A helical surface that mixes charged side chains with nonpolar ones poses a chemical problem: a binder must cover the hydrophobic groups without leaving nearby charges unpaired. The target here, a putative quinol monooxygenase from Anaerotignum (possibly one domain of it), offered such a surface. All structures and outcomes below were computed, and none was measured.

Target sequence: MVVLIAKNTVKEGLQQEFLKLAKEMTVKTRQEKGCISYDLASDQSDAQVFYFIEKYQDEKAVEFHRATEYFRTLVPQIGALRVKPSEVSTCTVVE

Starting 86-residue minibinder: SERERRIAELQARKAEIDARLDKALEILAALERKQSYNRKHNPNYTKEAERALQEQIREVAAIVDALFAELGEVIKELKRLGVLKQ

A model of the two together, with the target as the first chain:
């Protein structure tokens, strides 16, 4: 079981555009057989910061996610709305 | 026409970037699987080997990030020209 936590710091004023694309990614990713959960969260202390909190069955499921057409299409557009590259922690579930 | 020529150039560039992304993502996946295998199954897996593998993963991830950034510029231009939906 693999957990990804992706911190996205969005350019000031572009939060709604980011959320539109991020919500599309969320809906499509949740349909993947290997996706256990996929959550989009807003940082309560920083209006520019959002997290993707992703859980997959295994590394193969992560590879599948990265190979989808919508990943290839949405990731570049989401990236253009950030002030810097996403900061990703790859985690193994302890409990 | 000039518009048609520019669209064809952008579509060709997008296809090239997509192919480079396919290769880079395959390499990244292979490195991540190697890391996972060694952590789980290699009792002689050293901290030095883990550090070297982490650096390789970081280097390939940076290439992937750069390719996605380049792809984002191409997609933006294709949308501006009406080839891709807004």
């Amino acid at each position: 079981m693999v957990v990804l936590i992706a911190k996205n710091t969005v350019k000031e004023g572009l939060q709604q555009e980011f959320l539109k694309l991020a919500k599309e990614m969320t809906v499509k990713t949740r349909q993947e057989k290997g996706c256990i959960s996929y959550d989009l969260a807003s940082d309560q202390s920083d209006a520019q910061v959002f997290y993707f909190i992703e859980k997959y069955q295994d590394e193969k499921a992560v590879e599948f996610h990265r190979a989808t057409e919508y990943f290839r299409t949405l990731v570049p557009q989401i990236g253009a709305l950030r002030v810097k590259p996403s900061e990703v922690s790859t985690c193994t579930v302890v409990e | 026409s000039e518009r048609e020529r520019r669209i064809a150039e952008l579509q060709a560039r997008k296809a090239e970037i997509d192919a480079r992304l396919d290769k880079a993502l395959e390499i990244l996946a292979a490195l991540e699987r190697k890391q996972s295998y060694n952590r789980k199954h290699n009792p002689n897996y050293t901290k030095e080997a883990e550090r070297a593998l982490q650096e390789q993963i970081r280097e390939v991830a940076a290439i992937v990030d750069a390719l996605f950034a380049e792809l984002g510029e191409v997609i933006k231009e294709l949308k501006r020209l009406g080839v891709l939906k807004q």

The binder's first helix faced target Glu59, Glu63, Arg66 and Arg72, and its second crossed target Phe71, Arg72, Val75, Pro76 and Gln77. Each variant was made from, and compared with, the best design so far, called the incumbent. All mutations were in the binder.

The first variant combined leucine 25 to aspartate, leucine 71 to glutamine and lysine 79 to asparagine. Leu25 had grazed target Arg66 and Arg72, Leu71 had packed against Arg72 and Pro76, and Lys79 had hydrogen-bonded to Gln77. This variant was predicted to bind far less strongly, and could not be placed reliably on the target. Making both leucines polar may have removed needed hydrophobic surface.

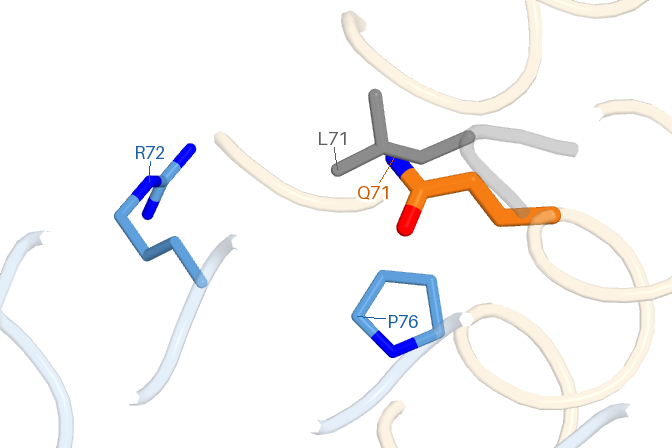
Leucine 71 to glutamine beside target Arg72 and Pro76, with the old side chain gray, the new one orange and target residues blue. The close-ups each come from a single predicted structure, whose polar contacts are dashed; the discussion ignores those that don't recur across predictions.

Aspartate 18 to asparagine and aspartate 22 to glycine, with leucine 71 to phenylalanine, altered residues around target Arg72. Both aspartates had formed salt bridges with it, and Asp18 also a backbone hydrogen bond. The mutations were predicted to weaken binding greatly. No dependable complex emerged, perhaps because the arginine lost its countercharges.

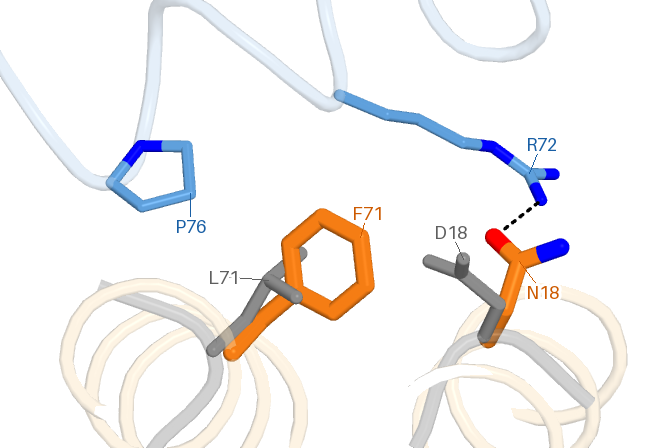
Leucine 71 to phenylalanine and aspartate 18 to asparagine, with target Arg72 and Pro76.

Isoleucine 75 to valine shortened a second-helix residue that had rested on target Pro76 and Gln77. The computed binding outlook was negative. Valine kept no steady contact, suggesting that isoleucine's extra carbon was needed to reach the target.

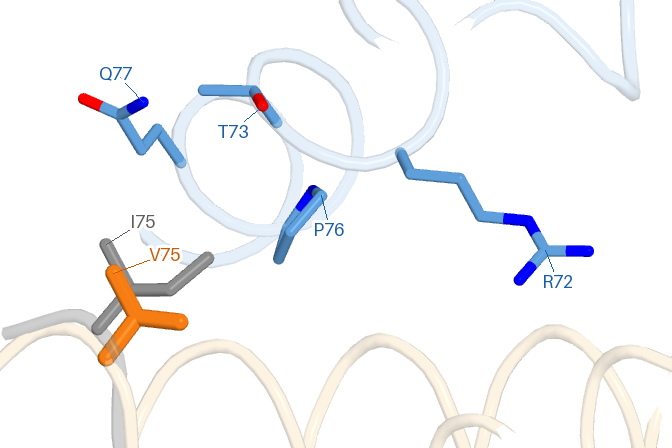
Isoleucine 75 to valine, with target Arg72, Thr73, Pro76 and Gln77.

Leucine 28 to phenylalanine, glutamate 32 to lysine and arginine 33 to valine came together on the first helix. Leu28 had brushed target Arg66, while Glu32 and Arg33 had formed salt bridges with Arg66 and Glu63, respectively. The variant was expected to bind much more weakly, and its placement was uncertain. Reversing one charge and deleting another plausibly spoiled the electrostatic match.

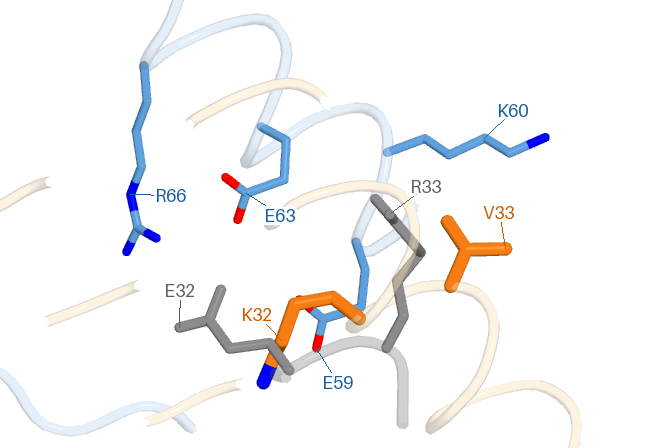
Arginine 33 to valine and glutamate 32 to lysine, with target Glu59, Lys60, Glu63 and Arg66.

Leucine 28 to glutamine and lysine 79 to tyrosine accompanied phenylalanine 68 to tyrosine, whose original ring had covered target Phe71, Arg72, Val75 and Pro76. Together they had little effect on predicted binding. Tyr68 preserved that packing, while Gln28 only skimmed target Arg66 and Tyr79 grazed Gln77 without the hydrogen bond. These positions seemed to allow some latitude.

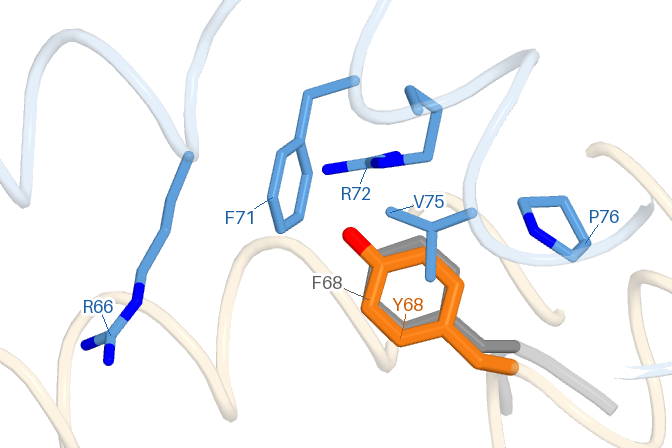
Phenylalanine 68 to tyrosine, with target Arg66, Phe71, Arg72, Val75 and Pro76.

Leucine 21 to aspartate, leucine 71 to glycine and isoleucine 75 to lysine replaced aliphatic residues that had collectively covered target Arg72, Pro76 and Gln77. The modelled outlook for binding was very poor. No reliable arrangement was found, consistent with the loss of much nonpolar packing.

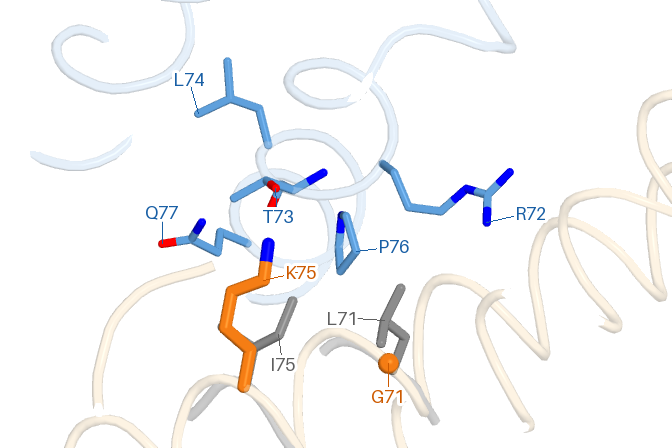
Isoleucine 75 to lysine and leucine 71 to glycine, overlaid on the incumbent's pose, with target Arg72, Thr73, Leu74, Pro76 and Gln77.

Aspartate 18 to glutamine and leucine 25 to aspartate, both near target Arg72, were joined by glycine 72 to methionine, where the glycine had lain lightly against target Pro76. This variant was predicted to bind far less strongly, and no trustworthy complex resulted. Methionine may have crowded the target helix, although the charge changes could also have been responsible.

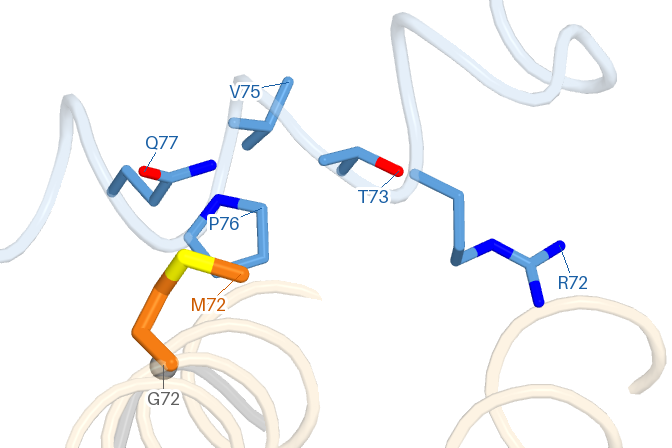
Glycine 72 to methionine, overlaid on the incumbent's pose, with target Arg72, Thr73, Val75, Pro76 and Gln77.

Aspartate 22 to glutamate lengthened a partner of target Arg72, serine 36 to histidine replaced a hydrogen bond partner of target Glu59, and glycine 72 to aspartate added charge beside target Pro76. The set was predicted to weaken binding sharply. The binding geometry was unresolved, though a carboxylate against proline could have been costly to bury.

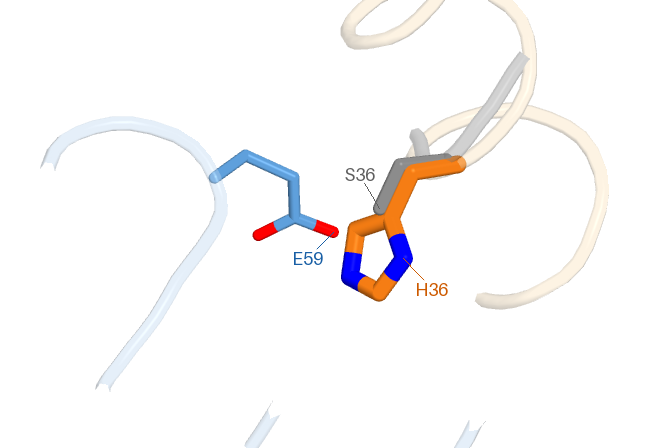
Serine 36 to histidine, overlaid on the incumbent's pose, with target Glu59.

Alanine 69 to proline changed a second-helix residue with no steady target contact. The predicted binding outlook was about neutral. Pro69 lightly touched target Pro76, Gly79 and Ala80, while binder Asp18 and Phe68 lost hold of target Arg72. Gains and losses may have cancelled.

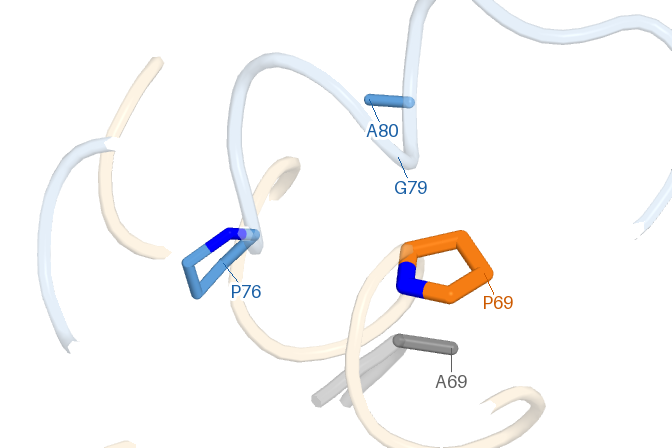
Alanine 69 to proline, with target Pro76, Gly79 and Ala80.

Leucine 25 to glutamine, phenylalanine 68 to lysine and leucine 71 to valine altered residues facing the stretch from target Arg66 to Pro76. The variant was expected to bind much less strongly, with no well-defined placement. Introducing a positive charge near target Arg72 while thinning the nonpolar surface was a plausible cause.

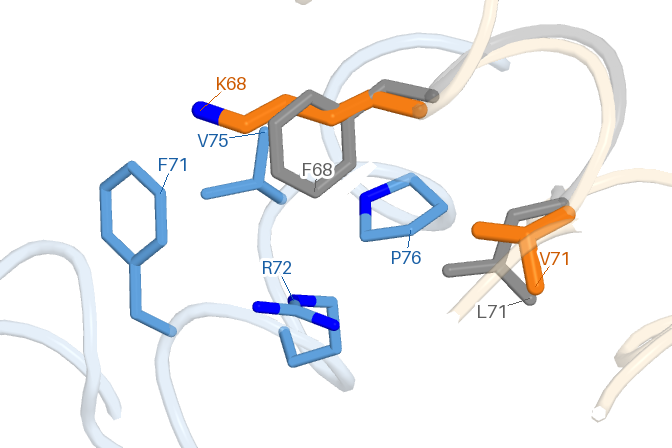
Phenylalanine 68 to lysine and leucine 71 to valine, overlaid on the incumbent's pose, with target Phe71, Arg72, Val75 and Pro76.

Leucine 71 to tyrosine, made alone, enlarged a residue seated on target Arg72 and Pro76. It weakened predicted binding. Tyr71 retained only Arg72, while binder Phe68 lost target Pro76 and binder Ile75 lost target Gln77. The ring apparently fitted poorly and disturbed its neighbours.

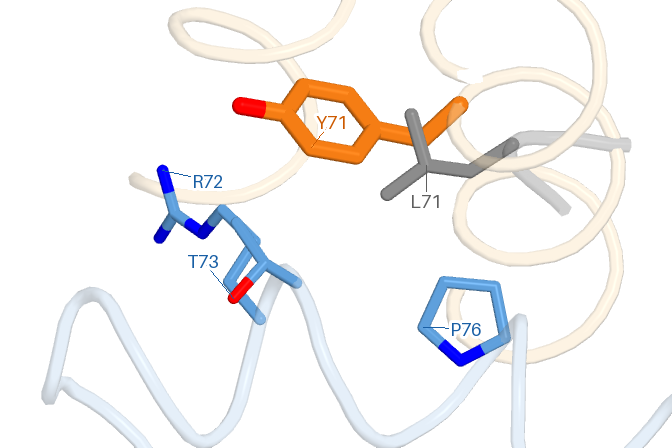
Leucine 71 to tyrosine, with target Arg72, Thr73 and Pro76.

Leucine 28 to arginine and glutamate 32 to leucine changed the residues facing target Arg66, and lysine 40 to isoleucine changed one that had grazed target Glu59. The computed outlook for binding was negative. Arg28 sat near the like-charged Arg66, while Leu32 and Ile40 packed on target Thr90 and Val94. Binder Arg33 gained a salt bridge to target Glu59, but binder Ala29, Ser36 and Phe68 lost contacts. Repulsion and the missing Glu32 salt bridge may have shifted the binder.

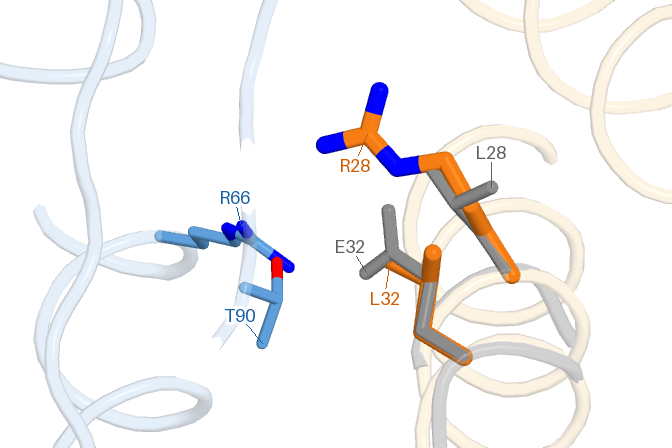
Glutamate 32 to leucine and leucine 28 to arginine, with the old binder overlaid on the new pose beside target Arg66 and Thr90.

Leucine 25 to phenylalanine enlarged a first-helix residue that had only just reached target Arg66 and Arg72. This variant was predicted to bind more strongly and became the incumbent. Phe25 packed against target Arg66 and Phe71, and a salt bridge from binder Arg33 replaced Ser36's hydrogen bond to target Glu59. The ring likely filled spare room, offering a flat face suited to both arginine and aromatic neighbours.

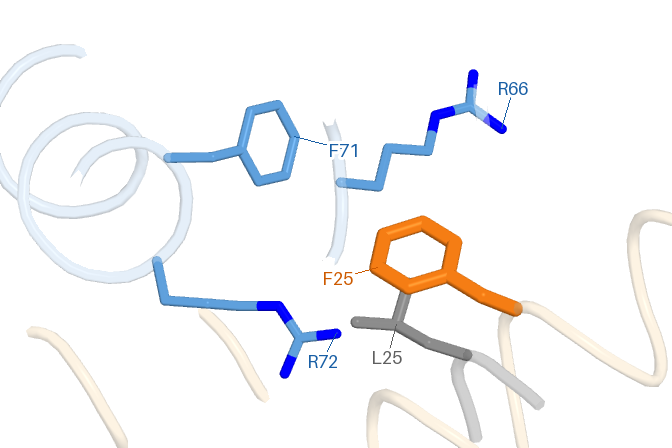
Leucine 25 to phenylalanine, with target Arg66, Phe71 and Arg72.

On that background, lysine 76 to phenylalanine replaced a second-helix residue lacking steady target contact. It had no appreciable effect on predicted binding and was not kept. The ring also failed to engage the target, presumably lying out of reach.

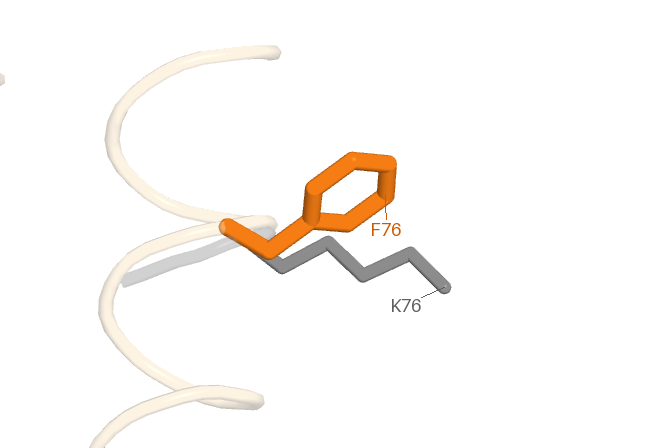
Lysine 76 to phenylalanine, with no target residue close enough to draw.

Serine 36 to alanine, phenylalanine 68 to glutamine and lysine 79 to glutamine came next. Ser36 no longer made steady contact, Phe68 still covered the patch around target Val75, and Lys79 hydrogen-bonded to target Gln77. The modelled binding outlook was positive, and all three were carried forward. Gln79 kept the hydrogen bond, Ala36 stayed clear, and Gln68 only brushed target Phe71, Val75 and Pro76. The contacts did not explain the gain.

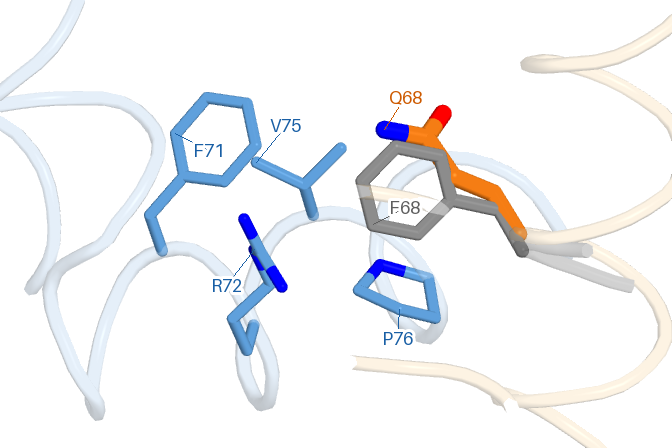
Phenylalanine 68 to glutamine, with target Phe71, Arg72, Val75 and Pro76.

Alanine 29 to glycine, at a residue grazing target Glu63, was combined with alanine 69 to proline and lysine 76 to phenylalanine, at residues without steady contact. The variant was predicted to bind more strongly and became the incumbent. Gly29 still grazed Glu63, Pro69 skimmed target Pro76, Gly79 and Ala80, and Phe76 now packed on target Gln77, Ala80 and Leu81. Binder Phe25 gained target Arg72, and binder Leu28 and Glu32 engaged target Arg66, while binder Asp18 and Leu21 released Arg72. Pro69 and Phe76 had each appeared neutral alone in earlier backgrounds. Proline may have reshaped the helix to bring the ring within reach, but no mutation could be credited separately.

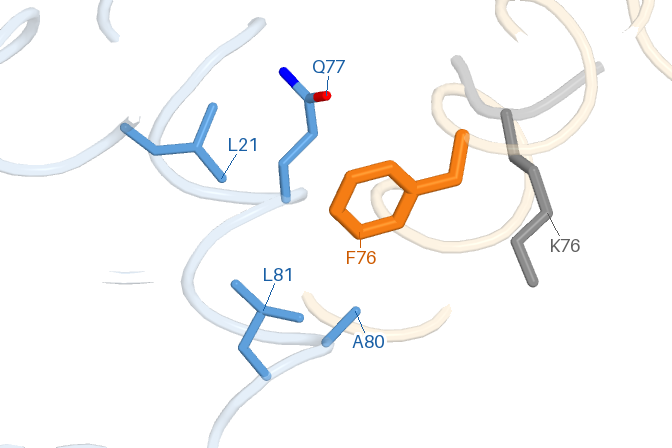
Lysine 76 to phenylalanine, with target Leu21, Gln77, Ala80 and Leu81.

This was the best design overall, with a confidently modelled interface and far better predicted binding than the start. It carried Phe25, Gly29, Ala36, Gln68, Pro69, Phe76 and Gln79.

Final sequence: SERERRIAELQARKAEIDARLDKAFEILGALERKQAYNRKHNPNYTKEAERALQEQIREVAAIVDALQPELGEVIFELQRLGVLKQ

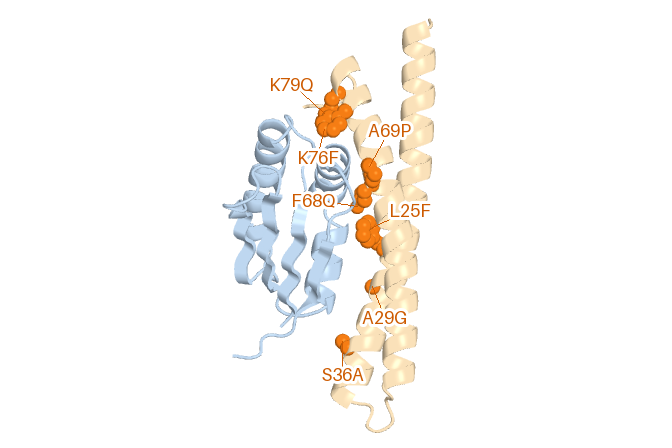
The final complex, with the target pale blue, the binder pale orange and side chains differing from the start as orange spheres.

For this target, the predictions favored a nonpolar centre flanked by matched charges. The clearest preferences were phenylalanine at binder position 25, against target Arg66, Phe71 and Arg72, and Leu71 and Ile75 over target Pro76. Binder Phe76 extended the packing to target Ala80 and Leu81, but only in the design that also carried Gly29 and Pro69. Around this centre, the favored design paired binder Asp22 with target Arg72, Glu32 with Arg66 and Arg33 with Glu63, and hydrogen-bonded Gln79 to target Gln77. Binder position 68 did not require a ring, and Asp18's salt bridge appeared dispensable.

The predictions disfavored shortening binder Ile75 or replacing Leu71 with tyrosine. With less certainty, because these mutations came only in combinations, they also argued against polar residues at binder position 25, positive charge facing target Arg66, and replacing binder Asp22 or Gly72.